User: The target is arylsulfate sulfotransferase from Stutzerimonas balearica: MCNLYSSTDPSLYEHQTRSIRLQGAVTSVRLEREFWSILEEIAAGEGYGVPQFINQLYSEVILRRGEVGNLASLLRVVCTVYLTHGRQSARTLELLAMPARQRRGAASNAQA

The starting antibody Fv, with heavy (HC) and light (LC) chains each numbered sequentially, is: VH: QVQLQQSAAELARPGASVKMSCKASGYNFGFYDMHWIKQRPGQGLEWIGYISLVNDNTEYNQKFRDKTTLTADKSSSTAYMQLSSLTSEDSAVYYCARQPPGLSAFRYWGQGTLVTVSA VL: QAVVTQESALTTSPGETVTLTCRSSTGAVADGHLVNWVQEKPDHLFTGLIGGTSNRLPGVPARFSGSLIGDKAALTITGAQTEDEAIYFCALEYKDIVVFGGGTKLTVL

Predicted structure:
């Protein structure tokens, strides 16, 4: 097993709950700490704080789709898309150099 | 801090093509959509289309589909718009504006590129 | 394609409440549309005010609010200021297609 995965700092996947006011109601959102760090990065790129970003996203999903089924799941997926499509690093370049068989599973998720 | 820096003004003859750029900084370029908007003197704004930097898909206003080509170079964080077969109707200021996928927010705009088409 | 209609011009006074509207030729704005409001000041200075119909963007003064009123989108300025003199565009987004209105020139006297 790759040492990279088994050496992951446990504090990164420790849960953290934050209270967010959404459309007048206080909602508790529980995410792994690493996801809160990524949301902070995304929100900063918009000039938002994390609560403002979540409110904007929530409101637009409600208007487009009528509901938000699981907010935590939506937020995790948004973070995953963010990491996949714009965050460039030496580690990302190393992963892209992996054998083509391993890369093909990742490429199928790029469908719009 | 987010910035969208557009290329310099273009002076062109009818029938020519021009390609303008929009260089992004201060954010994760590959996560966002880039929209292009036209403003003719004394007229309102016309939406041209967008390119999704997530998957390179484009959508165009039907009016501009045969006029424009939207592309991007993720390695230089630059979006491009090419206008072909220029006429006097293409004389306008052209803006890029950034939008996150799934969010309707035109917060950040480039300064505009003036295109003048004259005989 | 939809046509988005705004008042061409409105005049107000400092301290007054003014409402700008945005109508679609294809029907009520509430049916799946996302509304943006954008301010243009001299020298092509564009600033987003409202996204997602009612969400005030960061740094936008609290006197600006977005809403739906009947079949239209609305931008309300509660207590207009002289610096609010500008052109205001709405943009309607539906199924990844965006249509801008013609813009409303707001004069504050």

Expert: Every structure and binding effect described here is computed, not measured.

User: How does HC glycine 102 to phenylalanine affect binding strength?

Expert: HC Gly102, in CDR-H3, only grazes target Glu60. Predicted binding strength increases, making this variant the incumbent. The ring packs against target Phe53, Val78 and Val81, probably covering a hydrophobic patch that glycine cannot reach.

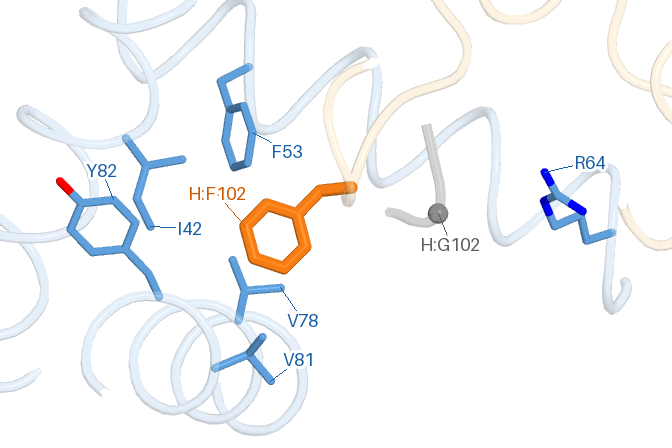
HC glycine 102 to phenylalanine, old residue gray and new orange, with target Phe53, Val78 and Val81 in blue. Here and below, any dashes link polar atoms that lie close in one sampled model; the text counts only contacts that most of the models share.

User: Does LC glycine 52 to threonine with LC leucine 57 to serine retain less affinity than the incumbent?

Expert: LC Gly52 brushes target Gln56, Ser59, Glu60 and Leu63; LC Leu57 brushes target Tyr48 and Gln56. Predicted affinity is far lower. No reliable pose emerges, so contacts cannot explain the loss.

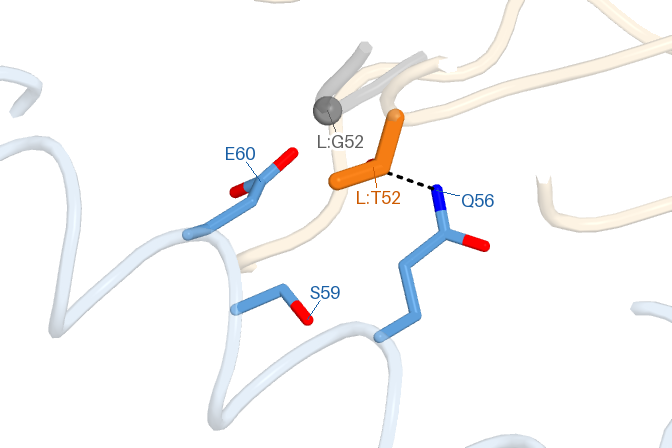
LC glycine 52 to threonine, with target Gln56, Ser59 and Glu60.

User: Do HC asparagine 28 to proline, phenylalanine 31 to tyrosine, valine 54 to isoleucine and alanine 105 to serine together favour binding or disfavour it?

Expert: HC Asn28 hydrogen-bonds to target Gly86's backbone, HC Phe31 touches target Tyr82, His85 and Gly86, and HC Val54 meets target His85. HC Ala105 has no stable contact. The set favours predicted binding and carries forward. HC Pro28 rests on target Gly86, HC Tyr31 adds target Val81, and the other two positions' contacts are unchanged. Closer packing may help, but no substitution is isolated.

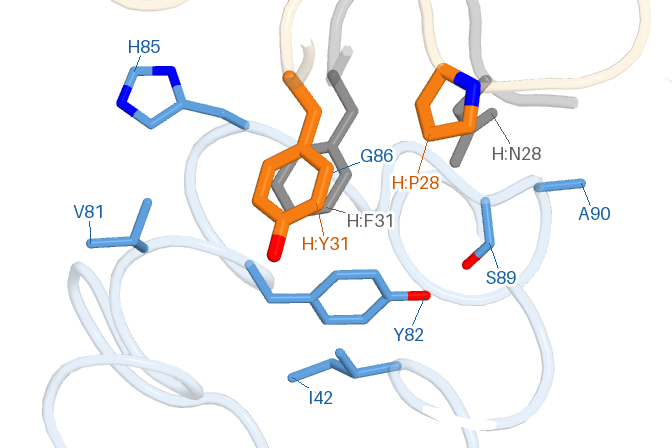
HC phenylalanine 31 to tyrosine and asparagine 28 to proline, with target Val81, Tyr82, His85 and Gly86.

User: Would skipping HC aspartate 33 to serine with LC leucine 34 to isoleucine mean missing a better binder?

Expert: HC Asp33 has no lasting contact, while LC Leu34 lies against target Glu60, Leu63 and Arg64. Yes, predicted binding improves, and both join the incumbent. Neither position changes partners, though LC Asn55's hydrogen bond moves from target Ser59 to Gln56. The contacts leave the gain largely unexplained.

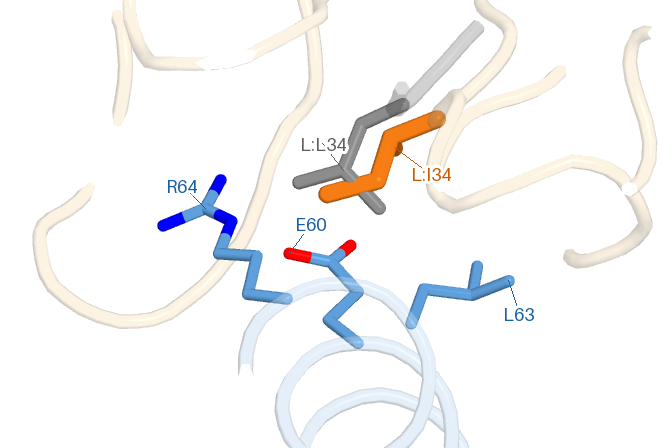
LC leucine 34 to isoleucine, with target Glu60, Leu63 and Arg64.

User: Is HC proline 100 to asparagine with HC phenylalanine 102 to tyrosine neutral for binding?

Expert: HC Pro100 touches target Glu46, and HC Phe102 covers target Val78 and Val81. The pair is predicted to be detrimental. HC Asn100 hydrogen-bonds to target Glu46 and HC Tyr102 adds target Leu57, but HC Ser104 and LC Asn55 lose their bonds to target Gln56. Those losses, or a hydroxyl in hydrophobic surroundings, may outweigh the gains.

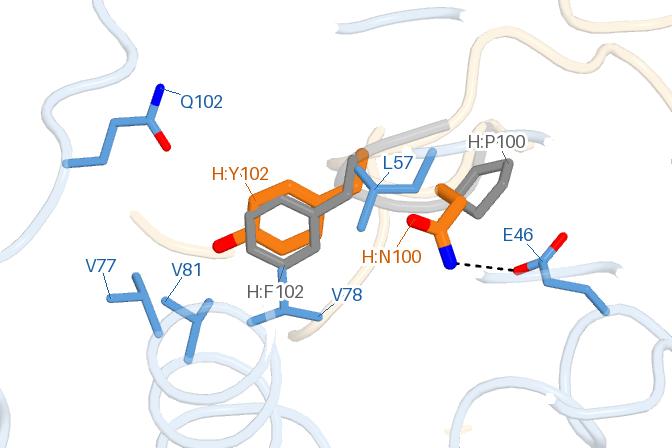
HC phenylalanine 102 to tyrosine and proline 100 to asparagine, the old binder overlaid on the new pose, with target Glu46, Leu57, Val78 and Val81.

User: Would you keep or drop HC tyrosine 31 to methionine with HC phenylalanine 102 to glycine?

Expert: HC Tyr31 contacts target Val81, Tyr82, His85 and Gly86; HC Phe102 contacts target Val78 and Val81. Drop it; modelled binding suffers greatly. Methionine keeps all but target Val81, while glycine merely skims target Leu57 and Glu60. Uncovering the valines probably contributes, since this reverses the first substitution.

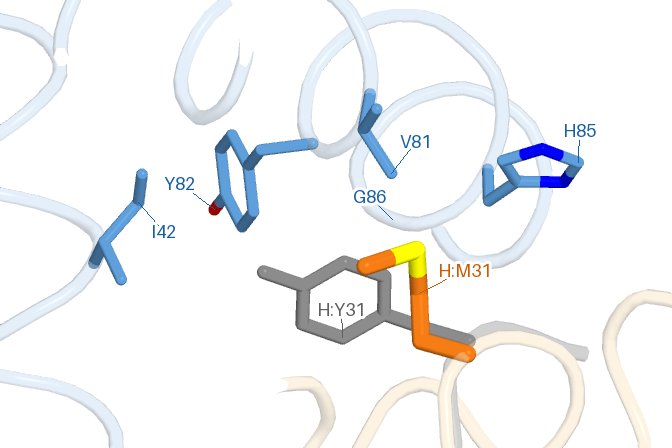
HC tyrosine 31 to methionine, with target Val81, Tyr82, His85 and Gly86.

User: What is the impact of HC proline 28 to threonine with HC glutamine 99 to methionine?

Expert: HC Pro28 rests on target Gly86; HC Gln99 has no consistent contact. Computed binding strength increases, and this becomes the incumbent. HC Thr28 keeps the packing and hydrogen-bonds to target Gly86's backbone, which proline cannot do, while HC Leu103 gains target Glu46. The bond plausibly helps, though HC Met99, still without steady contact, could act indirectly.

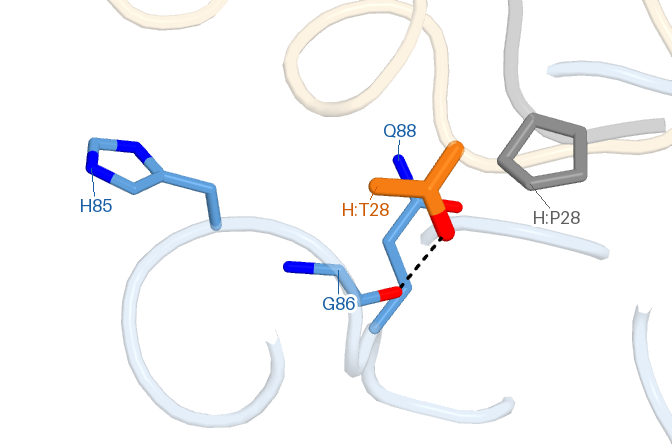
HC proline 28 to threonine, with target His85, Gly86 and Gln88.

User: Does HC tyrosine 31 to phenylalanine with LC glycine 52 to glutamine retain less affinity?

Expert: HC Tyr31 touches target Tyr82, His85 and Gly86; LC Gly52 grazes target Gln56 and Glu60. Yes, it is predicted to retain far less. HC Phe31 meets target Ile42, Val81 and Tyr82, and LC Gln52 hydrogen-bonds to target Glu60 and Gln56's backbone. However, HC Thr28 and Ser104 lose their bonds to target Gly86 and Gln56, respectively. Crowding at LC 52 would fit both replacements there, though neither comes alone.

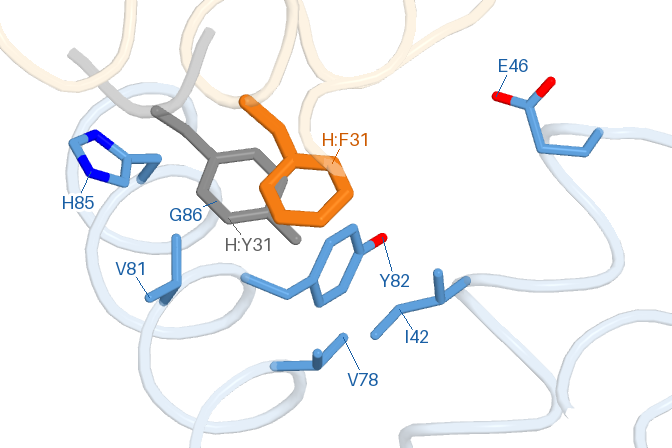
HC tyrosine 31 to phenylalanine, with target Ile42, Val81, Tyr82 and His85.

User: Does HC phenylalanine 102 to proline favour binding or disfavour it?

Expert: HC Phe102 sits on target Val78 and Val81. The substitution strongly disfavours predicted binding. Proline reaches only target Phe53 and seems too short to cover the valines.

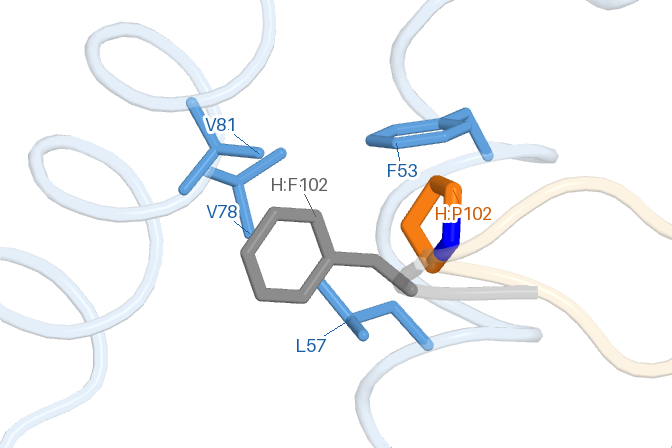
HC phenylalanine 102 to proline, with target Phe53, Val78 and Val81.

User: Consider HC threonine 28 to serine, HC leucine 103 to phenylalanine, LC isoleucine 34 to glutamate and LC arginine 56 to leucine. Would omitting this variant mean missing a better binder?

Expert: HC Thr28 bonds to target Gly86, and HC Leu103 nestles among target Glu46, Tyr48, Phe53, Gln56 and Leu57. LC Ile34 contacts target Glu60, Leu63 and Arg64; LC Arg56 skims target Tyr48 and Gln52. No, predicted binding declines sharply. HC Ser28 keeps the bond, HC Phe103 trades target Leu57 for Glu60, and LC Leu56 has no stable contact. LC Glu34 packs only against target Leu63 and lies near target Glu60, so charge repulsion may contribute.

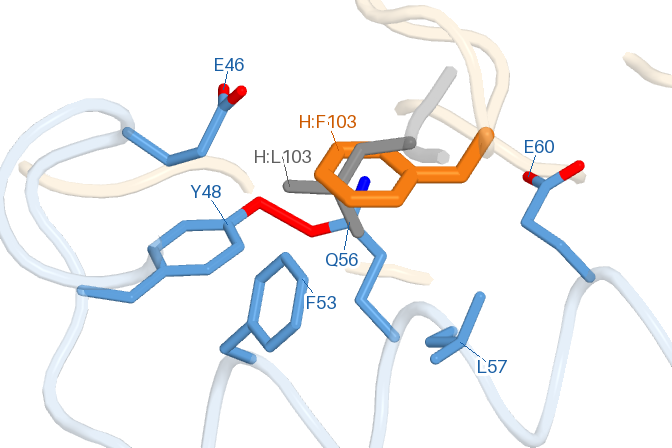
HC leucine 103 to phenylalanine, with target Glu46, Tyr48, Phe53, Leu57 and Glu60.

User: Is HC serine 104 to arginine a neutral change?

Expert: HC Ser104's backbone hydrogen-bonds to target Gln56 and Glu60. No, it is predicted to be highly detrimental. Arginine packs against target Glu60 and keeps that bond, but loses the other and approaches target Arg64, which probably repels it.

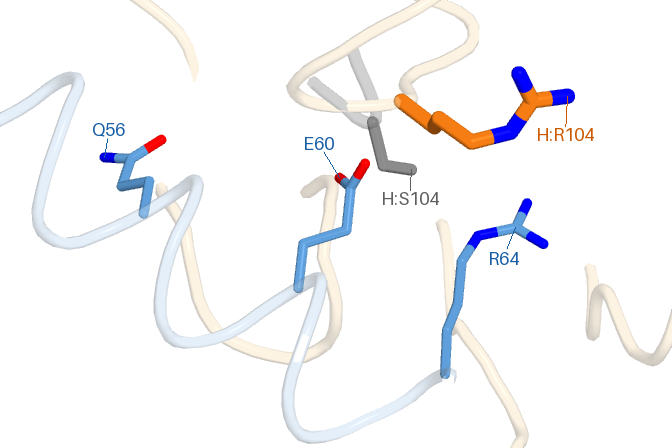
HC serine 104 to arginine, with target Gln56, Glu60 and Arg64.

User: Would you keep or drop HC leucine 103 to phenylalanine alone?

Expert: HC Leu103 contacts target Glu46, Tyr48, Phe53, Gln56 and Leu57. Drop it; computed binding suffers. The ring gains target Glu60 but loses Glu46 and Leu57, and HC Ser104 loses its bond to target Gln56. The pocket apparently suits a branched side chain better than a larger, flat one.

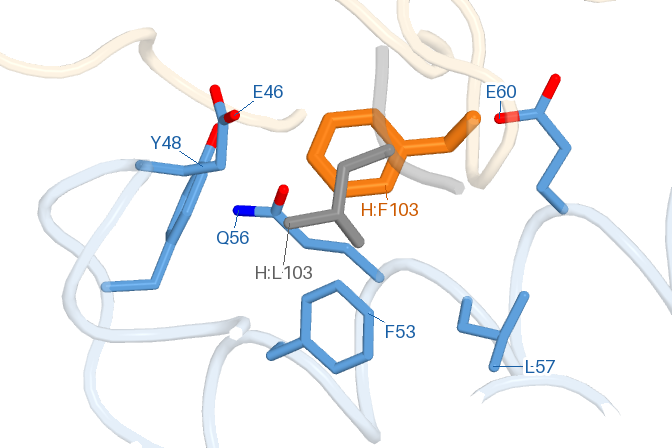
HC leucine 103 to phenylalanine, with target Tyr48, Phe53, Gln56 and Leu57.

User: How does HC arginine 98 to histidine with HC serine 104 to phenylalanine affect binding?

Expert: HC Arg98 forms a salt bridge with target Glu46; HC Ser104 bonds to target Gln56 and Glu60. Predicted binding strength decreases. Histidine makes no steady contact, HC Phe104 keeps only the bond to target Glu60, and the binder shifts, taking HC Phe102 off the target valines. Both the lost charge and the added bulk may matter.

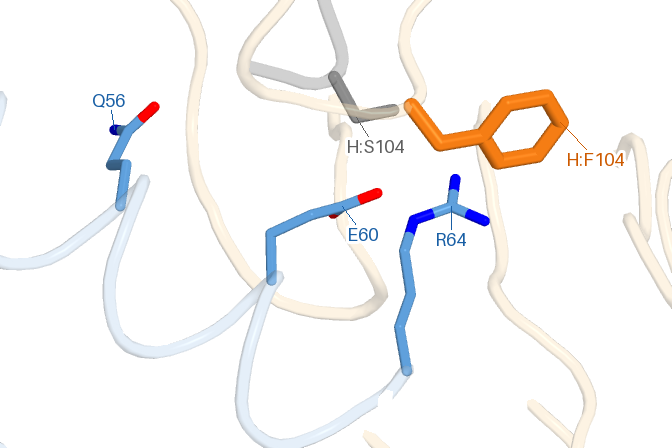
HC serine 104 to phenylalanine, with target Gln56, Glu60 and Arg64.

User: Does HC arginine 98 to tyrosine with HC proline 100 to tyrosine retain less affinity?

Expert: Both original residues engage target Glu46, by salt bridge and packing respectively. Yes, expected affinity is far lower. The pose is too uncertain to read, so blaming the missing salt bridge or the bulky rings is conjecture.

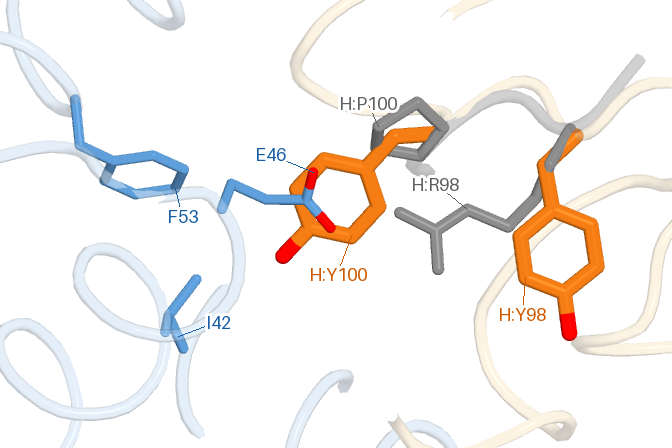
HC proline 100 to tyrosine and arginine 98 to tyrosine, with target Ile42, Glu46 and Phe53.

User: Does HC tyrosine 31 to asparagine with HC leucine 103 to serine favour binding or disfavour it?

Expert: HC Tyr31 covers target Tyr82, His85 and Gly86; HC Leu103 fills the pocket around target Phe53. The pair strongly disfavours modelled binding. Asparagine keeps only target His85, serine touches and bonds to only target Gln56, and the binder repositions. These small polar residues probably bury too little surface.

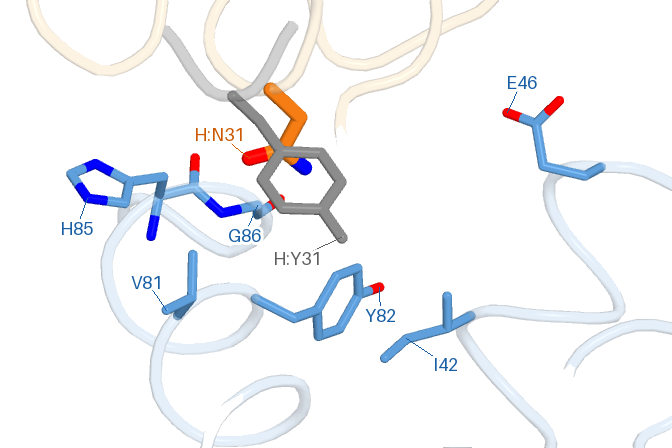
HC tyrosine 31 to asparagine, with target Tyr82, His85 and Gly86.

User: Which design is best overall?

Expert: The incumbent, carrying HC Thr28, Tyr31, Ser33, Ile54, Met99, Phe102 and Ser105 plus LC Ile34. Its interface is confidently modelled, and it is predicted to bind far better than the start: VH: QVQLQQSAAELARPGASVKMSCKASGYTFGYYSMHWIKQRPGQGLEWIGYISLINDNTEYNQKFRDKTTLTADKSSSTAYMQLSSLTSEDSAVYYCARMPPFLSSFRYWGQGTLVTVSA VL: QAVVTQESALTTSPGETVTLTCRSSTGAVADGHIVNWVQEKPDHLFTGLIGGTSNRLPGVPARFSGSLIGDKAALTITGAQTEDEAIYFCALEYKDIVVFGGGTKLTVL

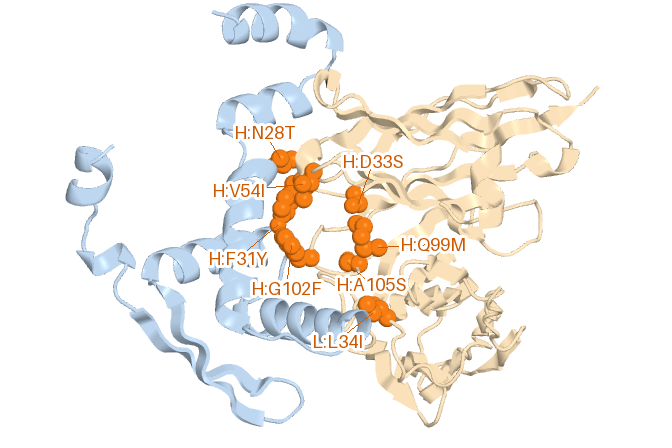
The final complex, target pale blue and binder pale orange, with side chains differing from the start as orange spheres.

User: What does this target want from a binder?

Expert: The predictions favour a hydrophobic CDR-H3 tip: phenylalanine at HC 102 over target Val78 and Val81, and leucine at HC 103 among target Tyr48, Phe53 and Leu57. Beside them, they favour a small HC Ser104, its backbone bonded to target Gln56 and Glu60.

Less directly, combined substitutions support HC Arg98 and Pro100 against target Glu46, a hydrogen-bond donor at HC 28 for target Gly86, tyrosine at HC 31 along target Tyr82 and His85, an aliphatic LC 34 by target Leu63, and glycine at LC 52.

The predictions disfavour shrinking the hydrophobic tip, adding bulk at HC 103, HC 104 or LC 52, and placing like charges near target Glu60 or Arg64.